A nanobody against the addiction module toxin RelE

The target, the addiction module toxin RelE from Alphaproteobacteria, posed a problem of mixed chemistry. Its site combined strands and helices, with backbone groups that needed hydrogen-bond partners and hydrophobic side chains lying close to charged ones. All structures and binding effects described here were computed, and none was measured.

Target sequence: MDKAPVHTVVATLAFQKRAKALGVSEAELNAIYDLYQSNPGFGKVEPRTGGLRKGRVAKAATGKSGGYRVFSFFADAANPVFLLWMIDKTDDDSLTGEQKNAFKAALAKLKKELRK

Starting nanobody: QVQLQESGGGLVQAGGSLRLSCAASGGTSSIRTMGWFRQAPGKEREFVAASYKLLELLYYADSVRGRFTISRDNAKNTVYLEMNSLKPEDTAVYYCAAELSRKFLFGTEEEYDFWGQGTQVTVSS

Backbone model:
Amino acid sequence: MDKAPVHTVVATLAFQKRAKALGVSEAELNAIYDLYQSNPGFGKVEPRTGGLRKGRVAKAATGKSGGYRVFSFFADAANPVFLLWMIDKTDDDSLTGEQKNAFKAALAKLKKELRK
Amino acid sequence: QVQLQESGGGLVQAGGSLRLSCAASGGTSSIRTMGWFRQAPGKEREFVAASYKLLELLYYADSVRGRFTISRDNAKNTVYLEMNSLKPEDTAVYYCAAELSRKFLFGTEEEYDFWGQGTQVTVSS
Repeated sequence: MDKAPVHTVVATLAFQKRAKALGVSEAELNAIYDLYQSNPGFGKVEPRTGGLRKGRVAKAATGKSGGYRVFSFFADAANPVFLLWMIDKTDDDSLTGEQKNAFKAALAKLKKELRK
Repeated sequence: QVQLQESGGGLVQAGGSLRLSCAASGGTSSIRTMGWFRQAPGKEREFVAASYKLLELLYYADSVRGRFTISRDNAKNTVYLEMNSLKPEDTAVYYCAAELSRKFLFGTEEEYDFWGQGTQVTVSS
């Protein structure tokens, strides 16, 4: 059965490895992809990152507090949304300054490729 | 000229796992994207997964996301497809493909310049 058109979601290897390290289940991972497929601009732009968005995603467990933070980039509707990183809220709620600088550099490279 | 050789296909029961490999040779430094496609009897060839050199971007068809993992060993010029939780619907000939293009054209068969000969994967119920 064909699905309605959805937005293209692309992940980095870093995102995939991080999700595995955090114990993100197959069901949780599919839910994250479904969210960004339907809402590629999900989350708020982090300052000084060149457009990195932080999105809050609940863990699957019933009645559990906490959640994940998914870091993404979405330039416009003509381009995919890119999943770049994630963190567990219980460990940290945001990126370090060094991480922000690294993502700014990665986004600069990505933006250059998108303009081609 | 780039040449691609798949291996690792076979027969496996539903719920099982299999790892495919694709070794690239000849002119491999120009490869930007390596990917996997599959074709079941009587059906059109369909996209499975791709690994893009830039930022190690990964893209998966919806039907395999969460079950399949693509990875790449640049030192060996080899791409892998780890297939878990296999279903009878995954039965197909799996083809490795390589793209030298400069564009992000995820899942577009027409943009792949070189193709392997395919490896059969059969998932029994």

Numbering is sequential along each chain and follows no antibody scheme. In the starting model, the binder's CDR2 residues Glu56 and Leu58 formed backbone hydrogen bonds with target Leu13 and Ala11, respectively. CDR3 supplied aromatic contacts, while CDR1 and the framework added polar ones.

Variant 1. L54N+F106L replaced binder Leu54, which rested against target Glu113, and binder Phe106, which covered target Val10 and Pro80. The variant scored far below the starting design and could not be placed reliably on the target. Reduced hydrophobic contact was a plausible cause, but the two replacements were not separated.

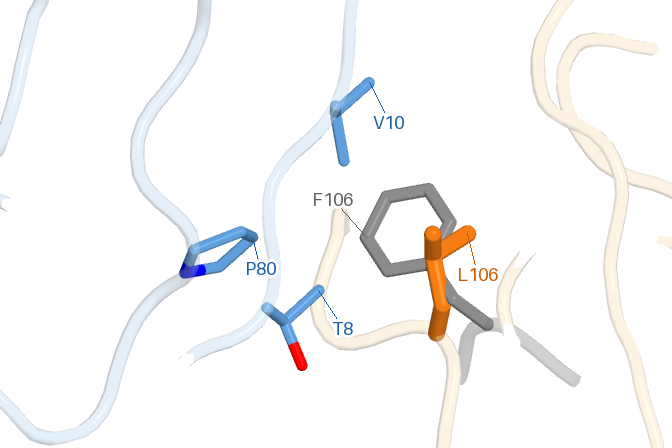
F106L near target Thr8, Val10 and Pro80, with the old side chain gray, the new one orange and target residues blue. The close-ups each come from a single predicted structure, whose polar contacts are dashed; only those that persist from model to model count as bonds in the text.

Variant 2. L57N+R102K changed binder Leu57, which lay against the target's strand residues Val10, Thr12 and Phe82, and CDR3 Arg102, which grazed target Glu113. The predicted effect was strongly negative, and no dependable binding mode emerged. A polar amide probably suited this largely nonpolar patch poorly, although the lysine may have contributed.

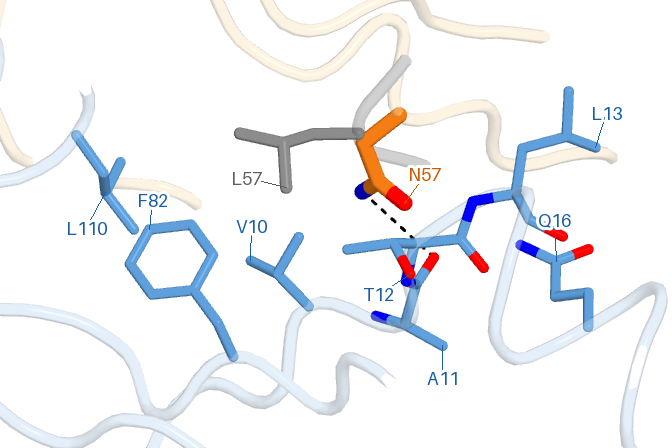
L57N among target Val10, Thr12, Phe82 and Leu110.

Variant 3. L55N+R102I replaced binder Leu55, in contact with the target's helical Ala106 and Leu110, along with Arg102 at the fringe of target Glu113. This pair scored far below the starting design. Its placement was uncertain, but the loss of a hydrophobic partner for the helix offered one explanation.

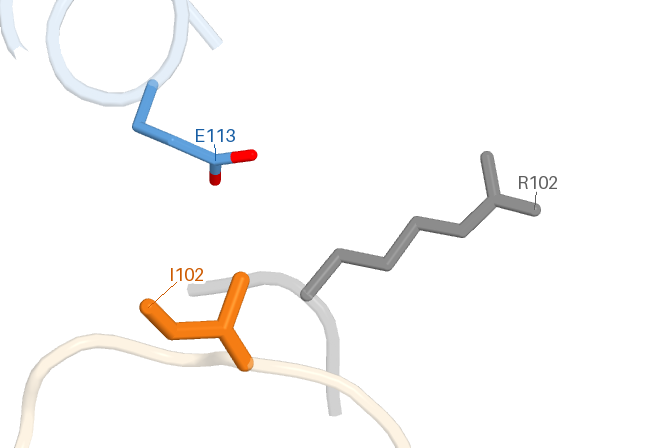
R102I near target Glu113, with the variant superimposed on the earlier design's pose.

Variant 4. L57Y+Y59S enlarged binder Leu57, which faced target Val10, Thr12 and Phe82, and shortened binder Tyr59, which touched target Thr8. A large negative effect was predicted, with no reliable complex. Crowding at position 57, lost ring contact at position 59, or both could have been responsible.

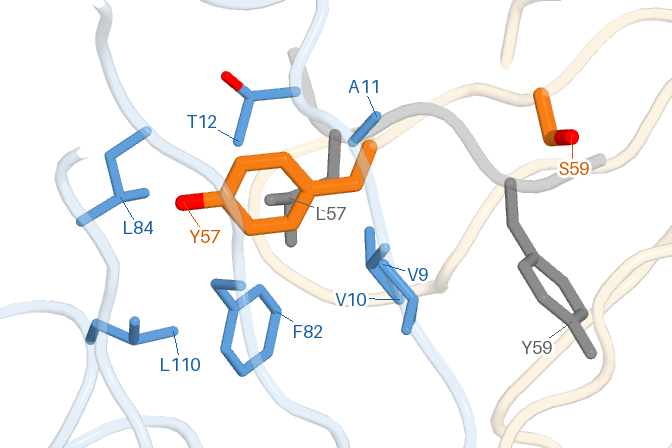
L57Y+Y59S beside target Val9, Val10, Thr12 and Phe82.

Variant 5. R32K+E109A altered CDR1 Arg32, which formed a salt bridge with target Glu113, and CDR3 Glu109, which had no persistent target contact. The variant scored about level with the starting design, which was retained. Neither new residue held a contact, suggesting that this salt bridge contributed little.

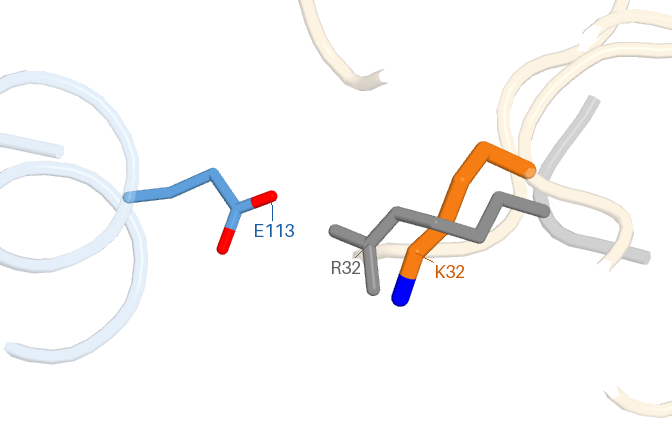
R32K near target Glu113.

Variant 6. L54E put an acidic side chain in place of the binder leucine resting on target Glu113. The predicted effect was positive, and this became the best design so far. Glu54 still touched Glu113, bringing like charges together, and binder Arg65 lost its salt bridge to target Asp34. These contacts did not explain the gain.

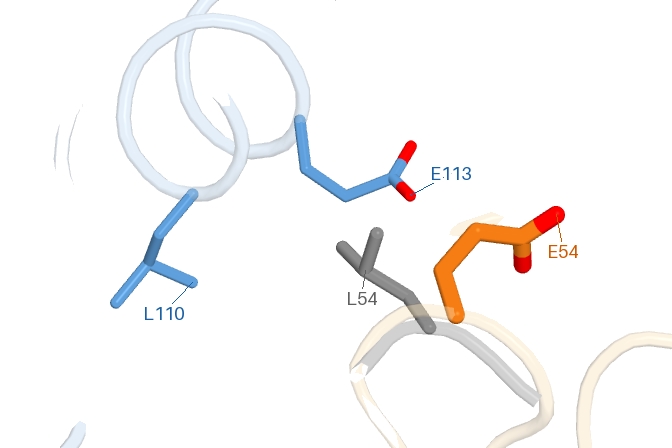
L54E beside target Leu110 and Glu113.

Variant 7. L58F replaced binder Leu58, whose backbone bonded to target Ala11 and whose side chain met target Leu13 and Gln16. It scored far below the best design so far and yielded no trustworthy pose. The larger, rigid ring may not have fitted where backbone pairing held the chains close together.

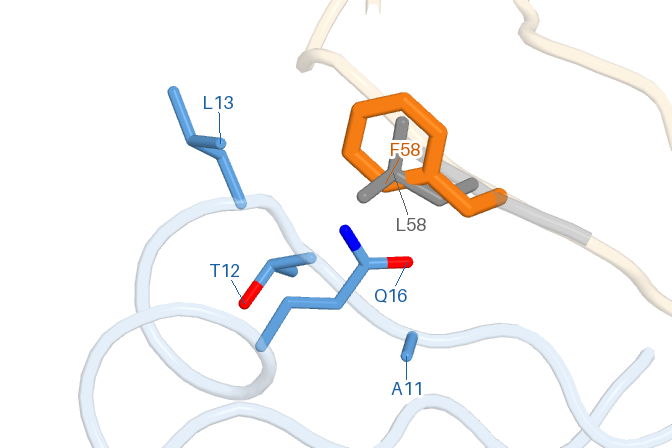
L58F beside target Ala11, Thr12, Leu13 and Gln16.

Variant 8. L55F enlarged binder Leu55, which now lay against target Lys109 and Leu110. The predicted effect was negative. The ring kept both contacts and reached target Glu113, while binder Tyr59 gained contact with target Val10 and binder Arg102 lost contact with target Lys116. Wider coverage of the helix thus brought no advantage in this background, for reasons the contacts left unclear.

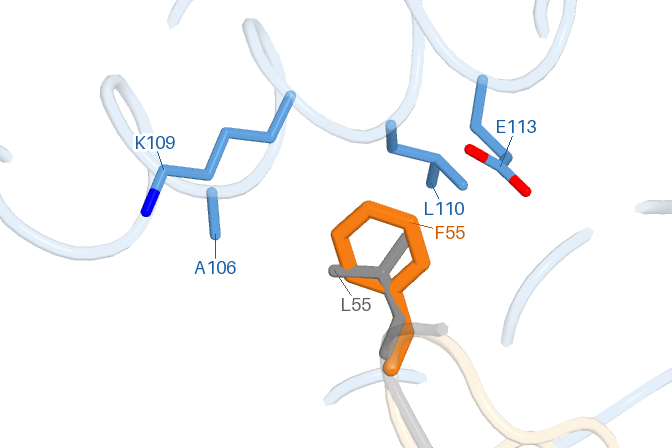
L55F against target Ala106, Lys109, Leu110 and Glu113.

Variant 9. L105Y changed a CDR3 leucine that had no lasting contact with the target. The variant scored below the best design so far. Tyr105 found no partner either, and binder Tyr59 lost its contact with target Val9, so the effect may have been indirect, perhaps through loop shape.

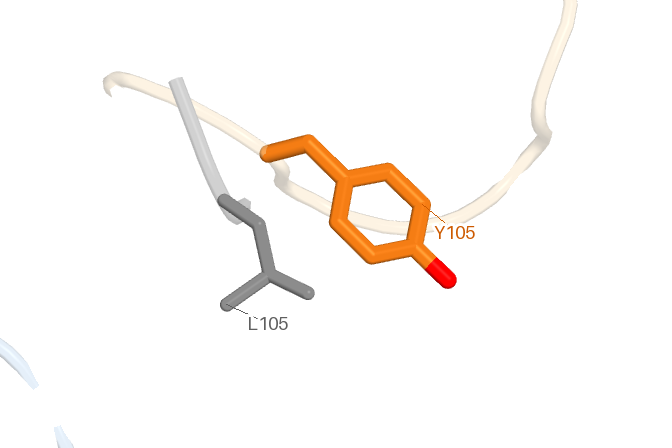
L105Y, with the old binder superimposed on the new pose and no target residue near enough to be drawn.

Variant 10. L55Y+E56R replaced binder Leu55, next to target Lys109 and Leu110, and binder Glu56, which touched target Leu13 and bonded to its backbone. The predicted effect was large and negative, leaving the binding mode unresolved. A hydroxyl near the hydrophobic helix face or a charge reversal at the paired backbone could each have been costly.

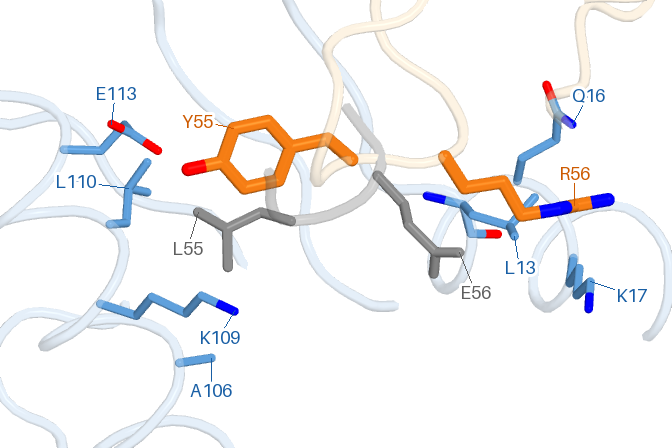
L55Y+E56R superimposed on the earlier design's pose, near target Leu13, Lys17, Lys109 and Leu110.

Variant 11. E54L+L55V restored the original leucine beside target Glu113 and shortened binder Leu55, which contacted target Lys109 and Leu110. It scored far below the best design so far and had no reliable placement. Only Val55 distinguished it from the starting design, so the short, branched side chain probably reached the helix poorly, adding to the cost of giving up Glu54.

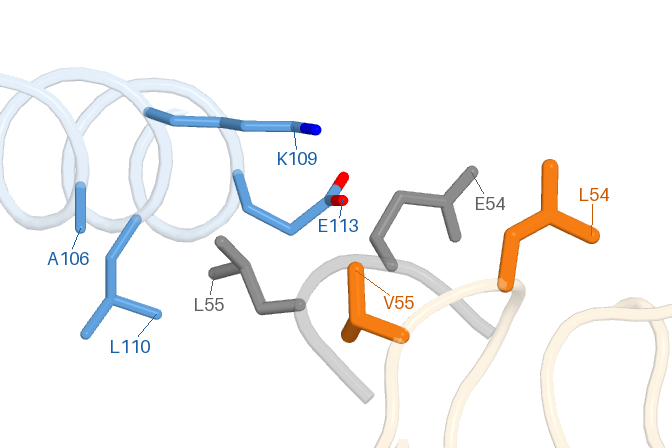
E54L+L55V superimposed on the earlier design's pose, near target Ala106, Lys109, Leu110 and Glu113.

Variant 12. L55F+E56D+F106L changed the binder's partners for target Lys109 and Leu110 (Leu55), target Leu13 (Glu56) and target Val10 (Phe106). A strongly negative effect was predicted, and the complex could not be modelled with confidence. Because L55F alone had cost less, one or both of the smaller side chains at 56 and 106 probably deepened the loss.

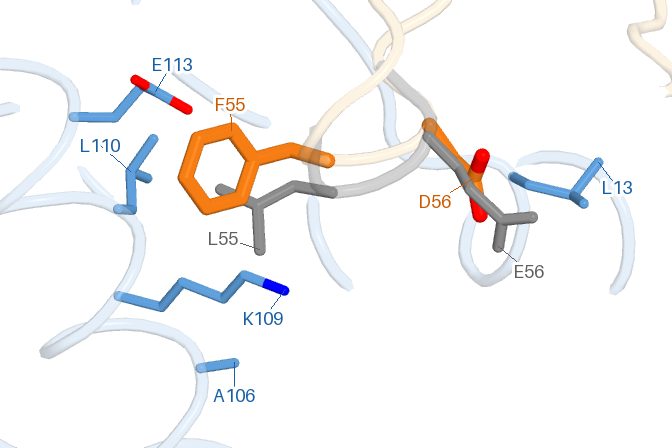
L55F+E56D superimposed on the earlier design's pose, near target Leu13, Lys109, Leu110 and Glu113.

Variant 13. Y52R+E99S+E109R replaced CDR2 Tyr52, which leaned on target Glu113, and two CDR3 glutamates without steady target contacts. The variant scored above the best design so far, and all three replacements were carried forward. Arg52 formed a salt bridge with Glu113, which lost contact with binder Glu54 and gained it with binder Phe104. Binder Leu57 traded target Val10 for Thr12, and binder Tyr59 picked up Val10. Better charge pairing was a plausible reason, although Ser99 and Arg109, still without partners, could have helped indirectly.

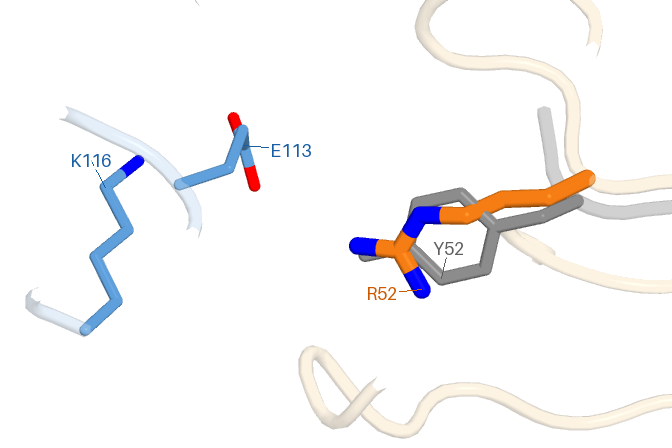
Y52R near target Glu113 and Lys116.

Variant 14. L55F+T108R changed binder Leu55, by now touching only target Leu110, and CDR3 Thr108, which had no stable contact. The predicted effect was positive, and both replacements were kept. Phe55 spanned target Lys109, Leu110 and Glu113, binder Phe104 gained Leu110, and binder Glu54 again approached Glu113. Arg108 held no contact. Since L55F had scored lower in variant 8 with the same ring contacts, the gain may have reflected the altered background, Arg108, or both.

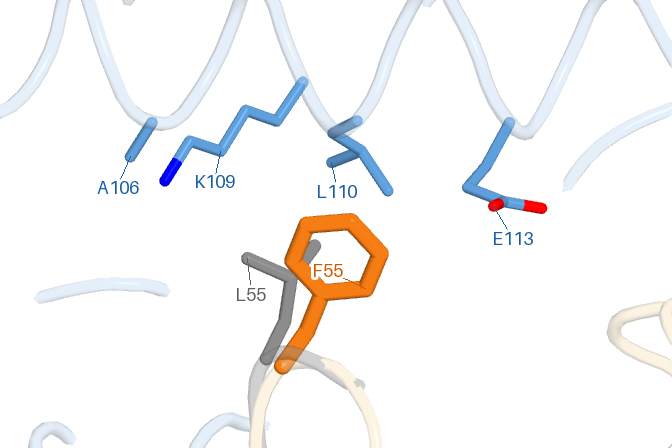
L55F beside target Ala106, Lys109, Leu110 and Glu113.

Variant 15. F106I exchanged the CDR3 ring resting on target Val10 for a branched aliphatic side chain. This replacement scored far below the best design so far and gave no dependable pose. Together with the two variants carrying F106L, it suggested that the ring's size or flat shape mattered beyond hydrophobicity alone.

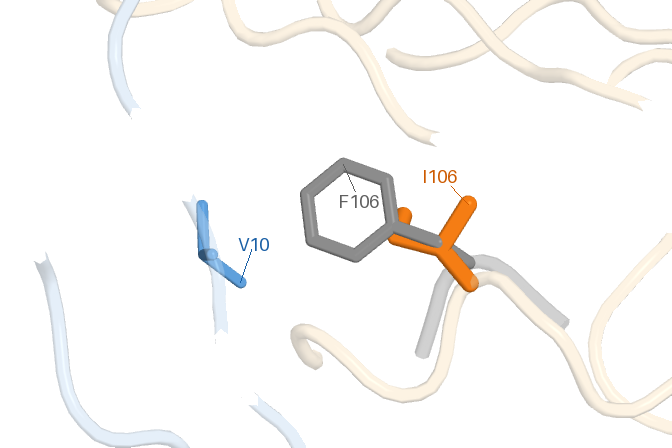
F106I next to target Val10.

Variant 16. L58D+Y59W replaced binder Leu58, which paired with the backbone of target Ala11 and touched Leu13 and Gln16, and binder Tyr59, which lay along target Thr8, Val9 and Val10. The predicted effect was strongly negative, with no well-defined complex. Burying a carboxylate against Leu13 could have been costly, as could fitting an indole along the strand.

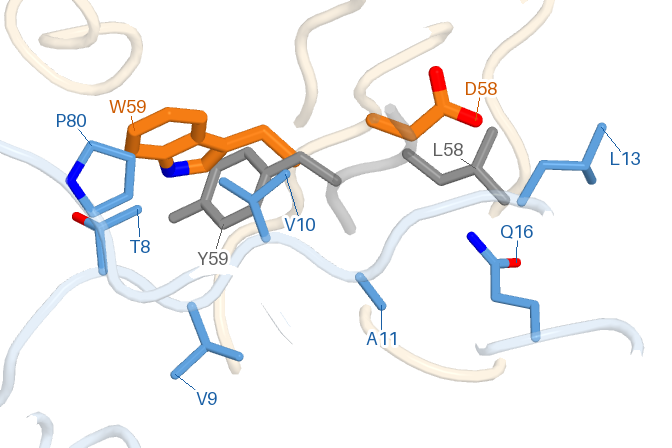
L58D+Y59W near target Thr8, Val9, Val10, Ala11, Leu13 and Gln16.

The best design overall was variant 14, which carried Y52R+L54E+L55F+E99S+T108R+E109R. It scored far above the starting design, and its interface was predicted with confidence.

Final nanobody: QVQLQESGGGLVQAGGSLRLSCAASGGTSSIRTMGWFRQAPGKEREFVAASRKEFELLYYADSVRGRFTISRDNAKNTVYLEMNSLKPEDTAVYYCAASLSRKFLFGRREEYDFWGQGTQVTVSS

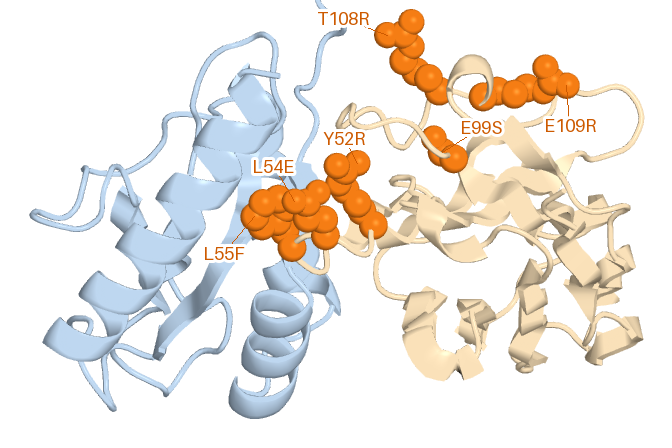
The final complex, with the target pale blue, the binder pale orange and side chains that differ from the start as orange spheres.

The predictions favored a binder whose CDR2 paired its backbone with target Ala11 and Leu13 and surrounded those bonds with closely fitting side chains. In the binder, this meant keeping Glu56 and Leu58 against target Leu13, Leu57 against target Thr12 and Phe82, and Tyr59 along target Thr8 to Val10. Binder position 55 suited leucine or, in the final background, phenylalanine against the helix at target Leu110. In CDR3, a ring at 106 was favored over target Val10. Binder Phe104 covered target Pro80, Phe82 and the neighboring helix, and framework Tyr60, Asp62 and Arg65 made polar contacts with target Gln16, Gln37, Asn30 and Asp34, although these binder residues were never varied.

Charged residues were accommodated around target Glu113. Binder Glu54 was favored despite its like charge, whereas the arginines at 52, 108 and 109 were favored only in combinations, and the Arg52 salt bridge was not evident in the final model. The predictions argued against phenylalanine at binder position 58, tyrosine at 105 and isoleucine at 106. They also disfavored combinations that put polar side chains at 55, 57 or 58, shortened 55 or 106, or replaced Glu56 or Tyr59.